Reshaping a minibinder against a cupin domain

A tyrosine stood among leucines on the face of a beta sheet, with charged side chains further along the same surface. This was the binding site on our target, a cupin type-2 domain-containing protein from Alphaproteobacteria.

The target sequence: MMKAERRLQPVKDASHLYEVERRDRHAERPGFRISELQLSPTQTVPWHFHTNISDTFYVLEGEMRLFLQQPKEEVRLGVGQSYVAVAGRPHLVTNAGKSSLTFLILQGVGEYDYVPLV

The starting binder, 67 residues long: MKRRIYRKISISTLRKIARDIKRIFKNPGLEVYIVPDKDGYYYLDIILKDDDDDDDEFVVYEFKVKK

Computed backbone of the complex, before any changes:
């Protein structure tokens, strides 16, 4: 637990907290968010969780290496594959390949936030 | 980005995503269509119907796949 060292606040927009090659927000309404991200081989979506929403990832190009906790898990996803990071579950998104990773995120149901862990 | 580039995903993957949008969000006012484009591509058209008479429409061109 990093309680004493890092007390990071939830945010409603995490776009300034990490760098990506491209970010498209395809749809956003209360309880309903669809985003697309493109990561270089060295870019990540850092360790975080969401309080209310689950993330469903779909790989569109490249290969994702997804790390999760509670319980500890590592998942590799290729084009057309998907995975769910449920509400409250810490996860880290990385690019497993040598070219860009592009993926779709379906985020719902509920109020969006982003709770950084690093 | 106004212009979409042909993607390598299959039409079957696009259909899965469309079904999953409806299933995951569980909103009876949510409609999802795969629409043929005149360039021989498809795009995703998402409509959120509201009791307040205003429909929200989101067009996602990122899924332009060859027919």
């Amino acid at each position: 637990m990093m309680k004493a060292e890092r007390r990071l606040q939830p945010v409603k927009d995490a776009s300034h907290l990490y760098e990506v090659e491209r970010r498209d927000r395809h749809a956003e309404r209360p309880g309903f968010r669809i985003s697309e991200l493109q990561l270089s081989p060295t870019q990540t979506v850092p360790w975080h969780f969401h309080t209310n929403i689950s993330d469903t990832f779909y790989v569109l190009e490249g290969e994702m290496r997804l790390f999760l906790q509670q319980p500890k898990e590592e998942v590799r996803l290729g084009v057309g594959q998907s995975y769910v990071a449920v509400a409250g579950r810490p996860h880290l998104v990385t690019n497993a390949g040598k070219s860009s990773l592009t993926f779709l995120i379906l985020q719902g149901v509920g109020e969006y936030d982003y709770v950084p862990l690093v | 980005m106004k212009r979409r580039i042909y993607r390598k995903i299959s039409i079957s993957t696009l259909r899965k995503i469309a079904r999953d949008i409806k299933r995951i969000f569980k909103n009876p006012g949510l409609e999802v269509y795969i629409v043929p484009d005149k360039d021989g591509y498809y795009y995703l058209d998402i409509i959120l119907k509201d009791d307040d008479d205003d429909d929200d429409e989101f067009v996602v061109y990122e899924f332009k796949v060859k027919k």

Every structure and outcome here was predicted by a model, and none was tested by experiment. The binder laid a helix and a strand across the site, and a script chose the substitutions. Each variant was built on the best design so far, the baseline, and compared with it.

1. We began with I24L and V60Q. The binder's helical Ile24 had touched target Thr56, and its strand residue Val60 had touched target His26. Following these substitutions, predicted binding was reduced. The pose shifted, Leu24 only grazed the target, and Gln60 found no lasting partner. Trading a small hydrophobic contact for a polar amide may have hurt, though the leucine could also have contributed.

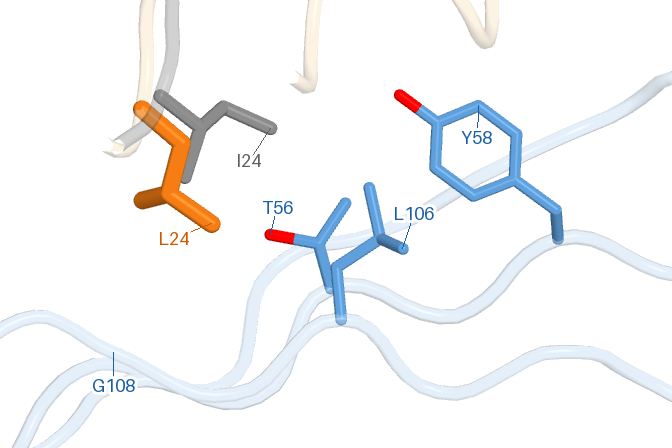
I24L near target Thr56, Tyr58, Leu106 and Gly108, with the old side chain gray, the new one orange and target residues blue. Here and below, any dashes link polar atoms that lie close in one sampled model; the discussion ignores those that don't recur across predictions.

2. Next came K49Y and E62L, both on binder strands. Lys49 had no steady partner, while Glu62 lay close to the target's Asp24 and Glu36. By the model's reckoning, this variant was a stronger binder, and it became the baseline. Neither new side chain made a steady contact, so the likeliest benefit was removing a negative charge from beside two others.

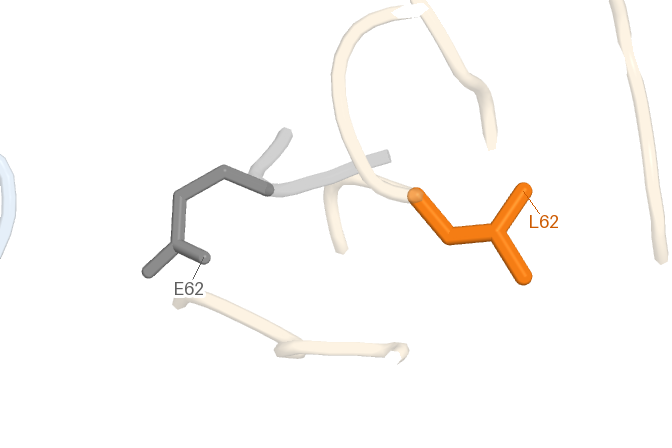
E62L, with the old binder laid onto the new pose and no target residue near enough to draw.

3. Consider D20I with D56Y. On the binder's helix, Asp20 hydrogen-bonded to target Tyr58, and in a loop, Asp56 formed a salt bridge with target Arg29. If these substitutions were made, binding would probably be severely compromised. Ile20 still touched the tyrosine but could not hydrogen-bond, and Tyr56 made no steady contact. Two polar interactions went together, and either loss could have mattered.

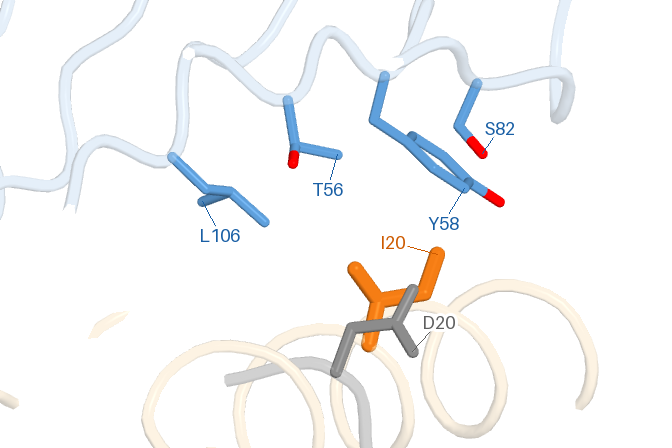
D20I beside target Thr56, Tyr58, Ser82 and Leu106.

4. K16L and D56W replaced the binder's helical Lys16, hydrogen-bonded to target Ser82, and the same salt-bridging Asp56. Edited this way, the binder was expected to bind less strongly. Leu16 merely brushed target Tyr58, and Trp56 found no partner. Again, greasy side chains had apparently given up polar interactions for little in return.

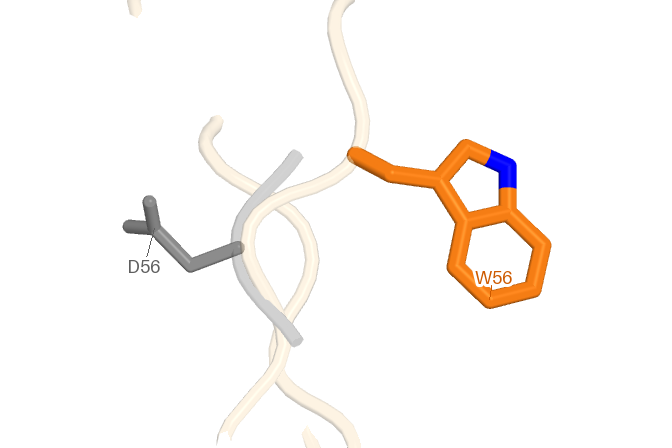
D56W, with the old binder laid onto the new pose and no target residue within drawing range.

5. I9V, P28Q and G29Y all fell in binder loops. Ile9 rested against target Leu60, while Pro28 and Gly29 had no steady contacts. Following these substitutions, modelled binding was enhanced, and all three were carried forward. Val9 kept Leu60 and added target Val79, Gln28 reached target Phe32 and Val109, and Tyr29 stayed unengaged. Wider coverage at both ends of the helix plausibly explained the gain.

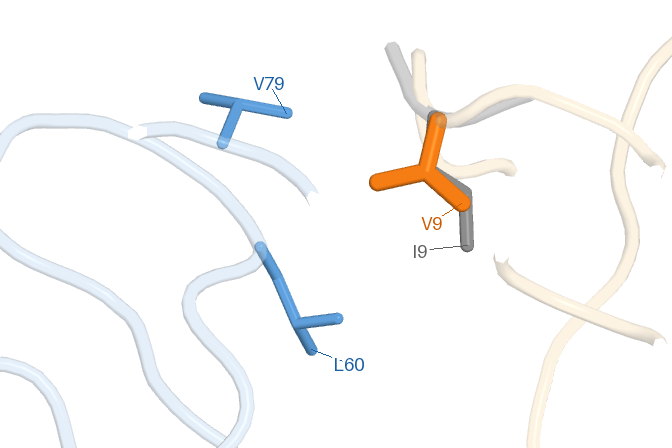
I9V next to target Leu60 and Val79.

6. Then came I24L, F25Y and L48F. The binder's Ile24 only skimmed the target, but its helix neighbour Phe25 nestled among target Phe32, Ile34, Leu106, Gln107 and Val109. Its strand residue Leu48 met target Ala27, Arg29 and Phe32. The model judged this variant much weaker than the baseline. Tyr25 hydrogen-bonded to the backbone of target Gly31 and Gln107 but left Ile34 and Leu106. Leu24 now touched Leu106, and Phe48 lost Ala27. Three simultaneous changes may have crowded this patch.

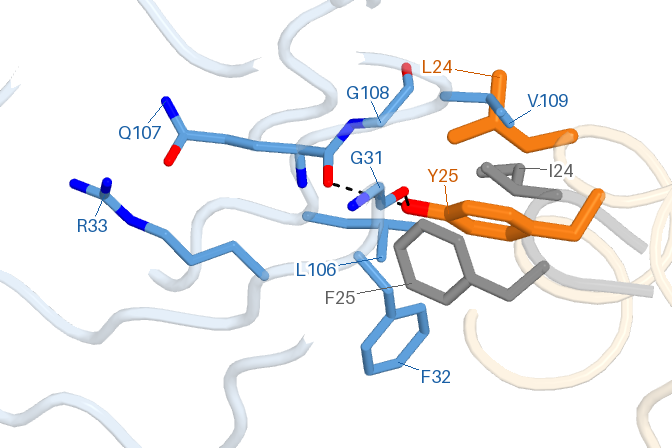
F25Y and I24L among target Gly31, Phe32, Arg33, Leu106, Gln107, Gly108 and Val109.

7. I17V and L62Y changed the binder's helical Ile17, which lay against target Tyr58 and Leu104, and Leu62, which by now touched target His26 and Leu104. With this pair, binding would probably be badly impaired. Val17 kept both partners, whereas Tyr62 held neither of the leucine's. The ring may have fitted poorly, and valine, one carbon shorter than isoleucine, may have filled its space less well.

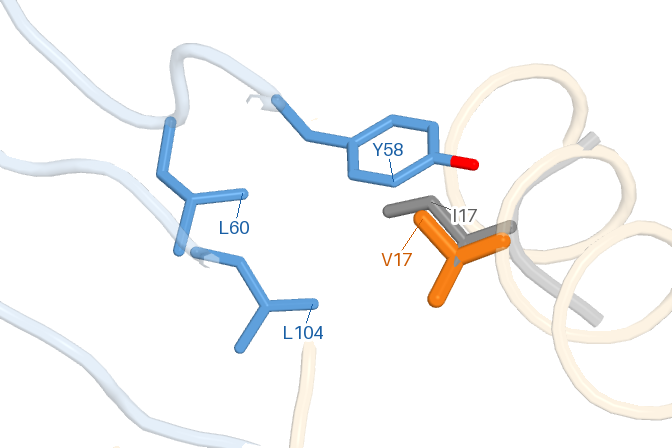
I17V facing target Tyr58, Leu60 and Leu104.

8. Q28K and F58I altered the binder's Gln28, in contact with target Phe32 and Val109, and its strand residue Phe58, which just grazed target Arg29. So edited, the binder was predicted to hold the target less tightly. Lys28 lost both contacts, while Ile58 still grazed the arginine. A charged lysine probably suited that hydrophobic patch less than a neutral glutamine.

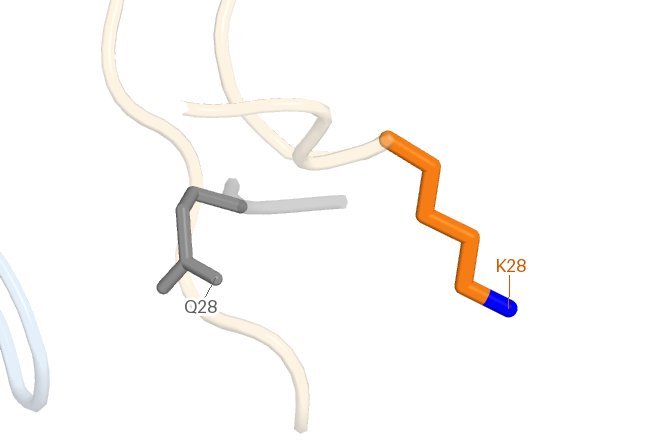
Q28K, with the old binder laid onto the new pose and no target residue close enough to show.

9. K2N was paired with F25Y. The binder's Lys2, in the opening loop, had no steady partner, and Phe25 still occupied the pocket around target Phe32 and Leu106. Following these substitutions, computed binding was enhanced, giving a new baseline. Tyr25 kept all the phenylalanine's partners and added hydrogen bonds to the backbone of target Arg33 and Gln107. Since Asn2 remained unengaged, the hydroxyl was the likelier cause. This suggested that the trouble in variant 6 came from the accompanying substitutions or their combination with tyrosine.

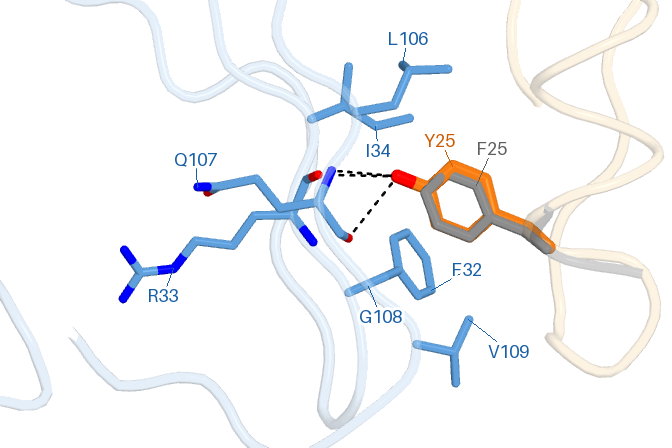
F25Y amid target Phe32, Arg33, Ile34, Leu106, Gln107, Gly108 and Val109.

10. V59R and V65I changed two binder strand valines, neither in steady contact with the target. By the model's reckoning, this variant bound far more weakly. The new residues were equally unengaged. Elsewhere, binder Tyr25 lost target Ile34, and binder Arg7 lost a salt bridge with target Glu61, but the contacts did not explain so large a drop.

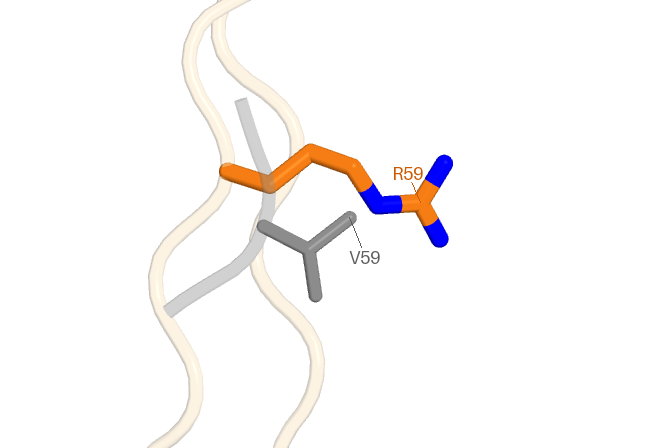
V59R, with no target residue near enough to draw.

11. I17V returned, now with Y25L. On the binder's helix, Ile17 met target Tyr58 and Leu104, and Tyr25 filled its pocket. If both were replaced, binding would probably be greatly compromised. Val17 again kept its partners, but Leu25 retained only target Phe32 and made no backbone hydrogen bonds. Leucine seemed to lack both the reach and the hydroxyl, although I17V, now in two much weaker variants, remained a suspect.

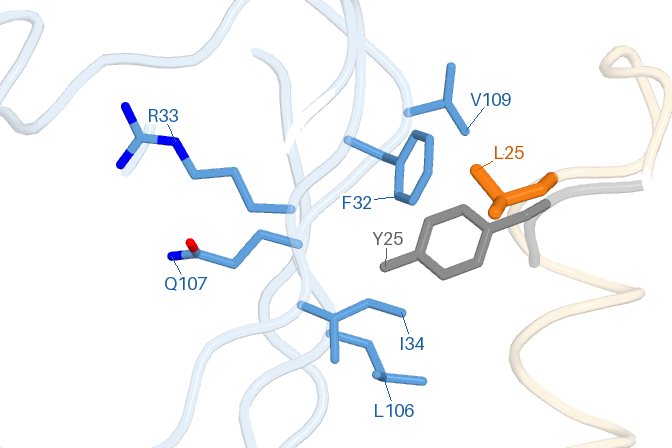
Y25L with target Phe32, Arg33, Ile34, Leu106, Gln107 and Val109.

12. D20N and F63R replaced the binder's Asp20, hydrogen-bonded to target Tyr58, and its strand residue Phe63, which leaned on target Leu60. With these substitutions, the binder was expected to bind much less strongly. Asn20 kept the hydrogen bond and added one to target Ser82, but Arg63 lost the leucine and the pose moved. Putting a charge in place of a hydrophobic contact was a plausible cause, though the aspartate's charge may also have mattered.

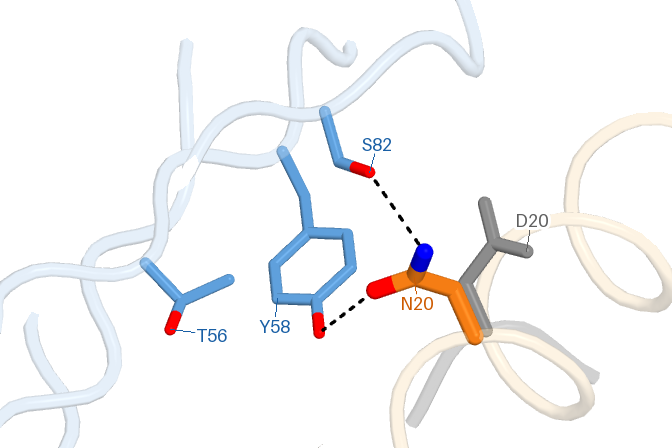
D20N near target Thr56, Tyr58 and Ser82, with the old binder laid onto the new pose.

13. D20Q and Y25R changed two hydrogen-bonding residues of the binder's helix, Asp20 at target Tyr58 and Tyr25 in the pocket. Following this pair, predicted binding was sharply reduced. The model could not place the binder with confidence, so no new contacts could be read. Arginine presumably suited the largely hydrophobic pocket poorly, but the longer, neutral glutamine could have shared the blame.

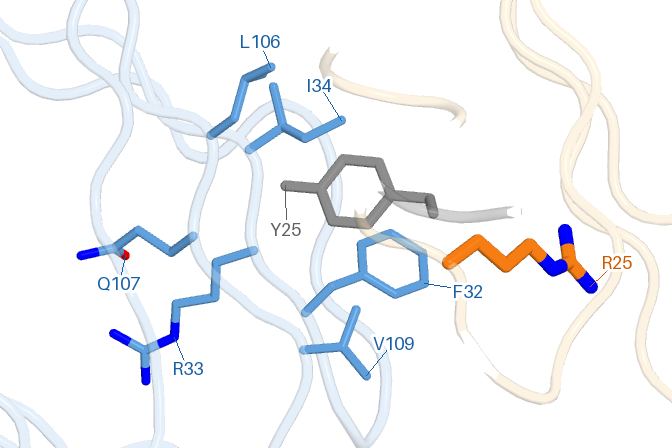
Y25R laid onto the earlier design's pose, beside target Phe32, Arg33, Ile34, Leu106, Gln107 and Val109.

14. T13H and F63W enlarged the binder's helical Thr13, which sat against target Gly80, and Phe63, against target Leu60. The model rated this variant a weaker binder than the baseline. Both new rings kept those partners, but binder Arg7 lost target Leu60 and Glu61, and binder Tyr25 lost its hydrogen bond to target Arg33. The added bulk may have nudged the binder out of its best fit.

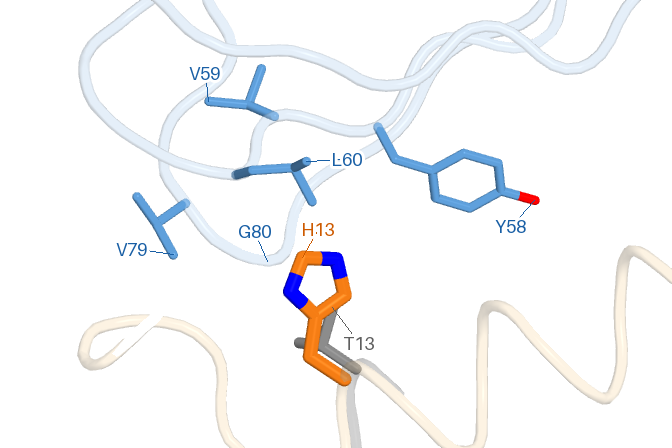
T13H near target Tyr58, Val59, Leu60, Val79 and Gly80.

15. K8N and D45S neutralised the binder's Lys8, in a loop, and Asp45, on a strand, neither of which had a steady partner. With both in place, binding would probably be improved, and they were kept. Asn8 only brushed target Val79, and Ser45 stayed unengaged. Nearby, binder Arg7 gave up its salt bridge with target Glu36 and its position near target Arg22. That arginine now met binder Arg4 and hydrogen-bonded to binder Tyr6. The benefit was probably indirect, through this rearranged loop.

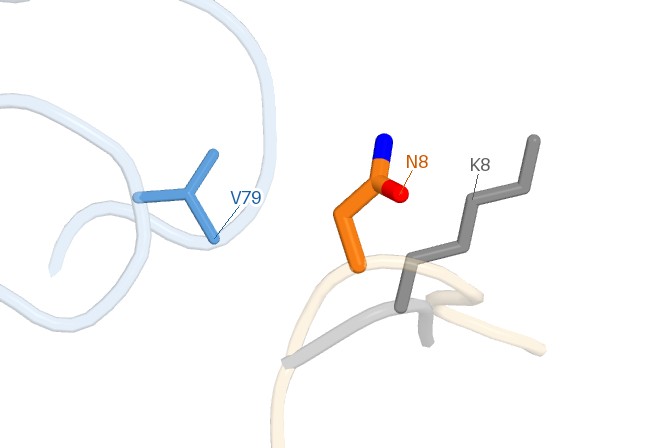
K8N beside target Val79.

16. N2P and D51P put prolines at two binder loop positions with no steady target contact. Edited this way, the binder was predicted to bind about as strongly, and the baseline stood. Neither proline engaged the target. Contacts around binder Tyr25 and Gln28 were reshuffled, with gains and losses that apparently balanced.

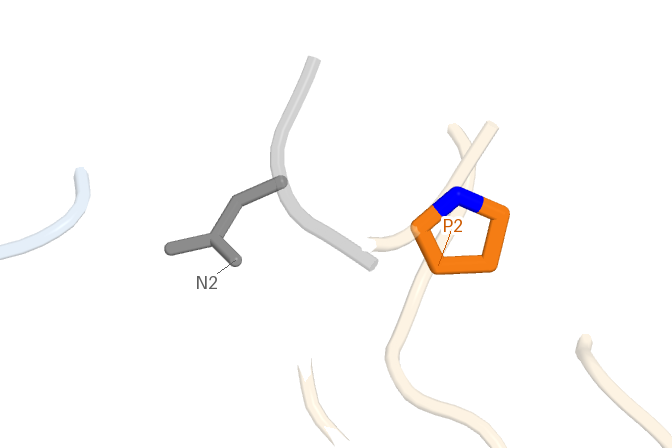
N2P, with the old binder laid onto the new pose and no target residue close enough to draw.

The best design was variant 15, carrying K2N, K8N, I9V, F25Y, P28Q, G29Y, D45S, K49Y and E62L. It was predicted to bind far better than the start, with a confidently modelled interface.

Its sequence: MNRRIYRNVSISTLRKIARDIKRIYKNQYLEVYIVPDKDGYYYLSIILYDDDDDDDEFVVYLFKVKK

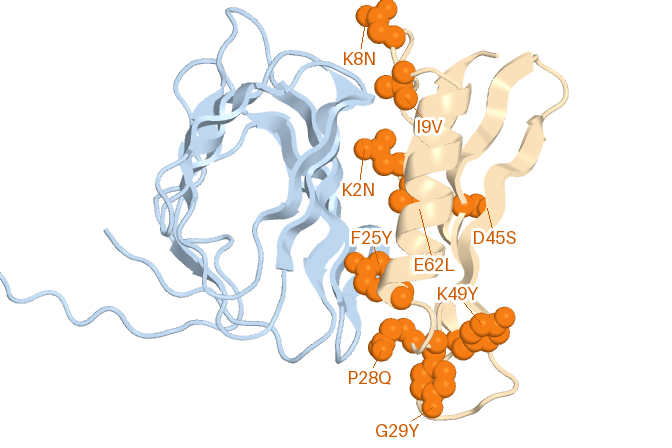
The whole final complex, with the target pale blue, the binder pale orange and side chains that differ from the start as orange spheres.

So what did this target want? The predictions favored a tyrosine at binder position 25, its ring in the pocket by target Phe32, Ile34 and Leu106, with hydrogen bonds to the target's backbone. Along the helix, they favored a small Thr13 against target Gly80, Ile17 and Ile21 over the target's hydrophobic face, and polar Lys16 and Asp20 for target Ser82 and Tyr58. Around it, binder Val9 and Phe63 covered target Leu60, Gln28 and Leu48 covered target Phe32, Val60 and Leu62 met target His26, and Tyr6 hydrogen-bonded to target Arg22 and Glu36.

The predictions disfavored an acid at binder position 62, positive charges at 25, 28 or 63, extra bulk at 13, 48 or 63, and greasy replacements for polar contacts. Even the modest I17V and I24L appeared only in weaker variants. Because substitutions always came in groups, each of these preferences remained an inference.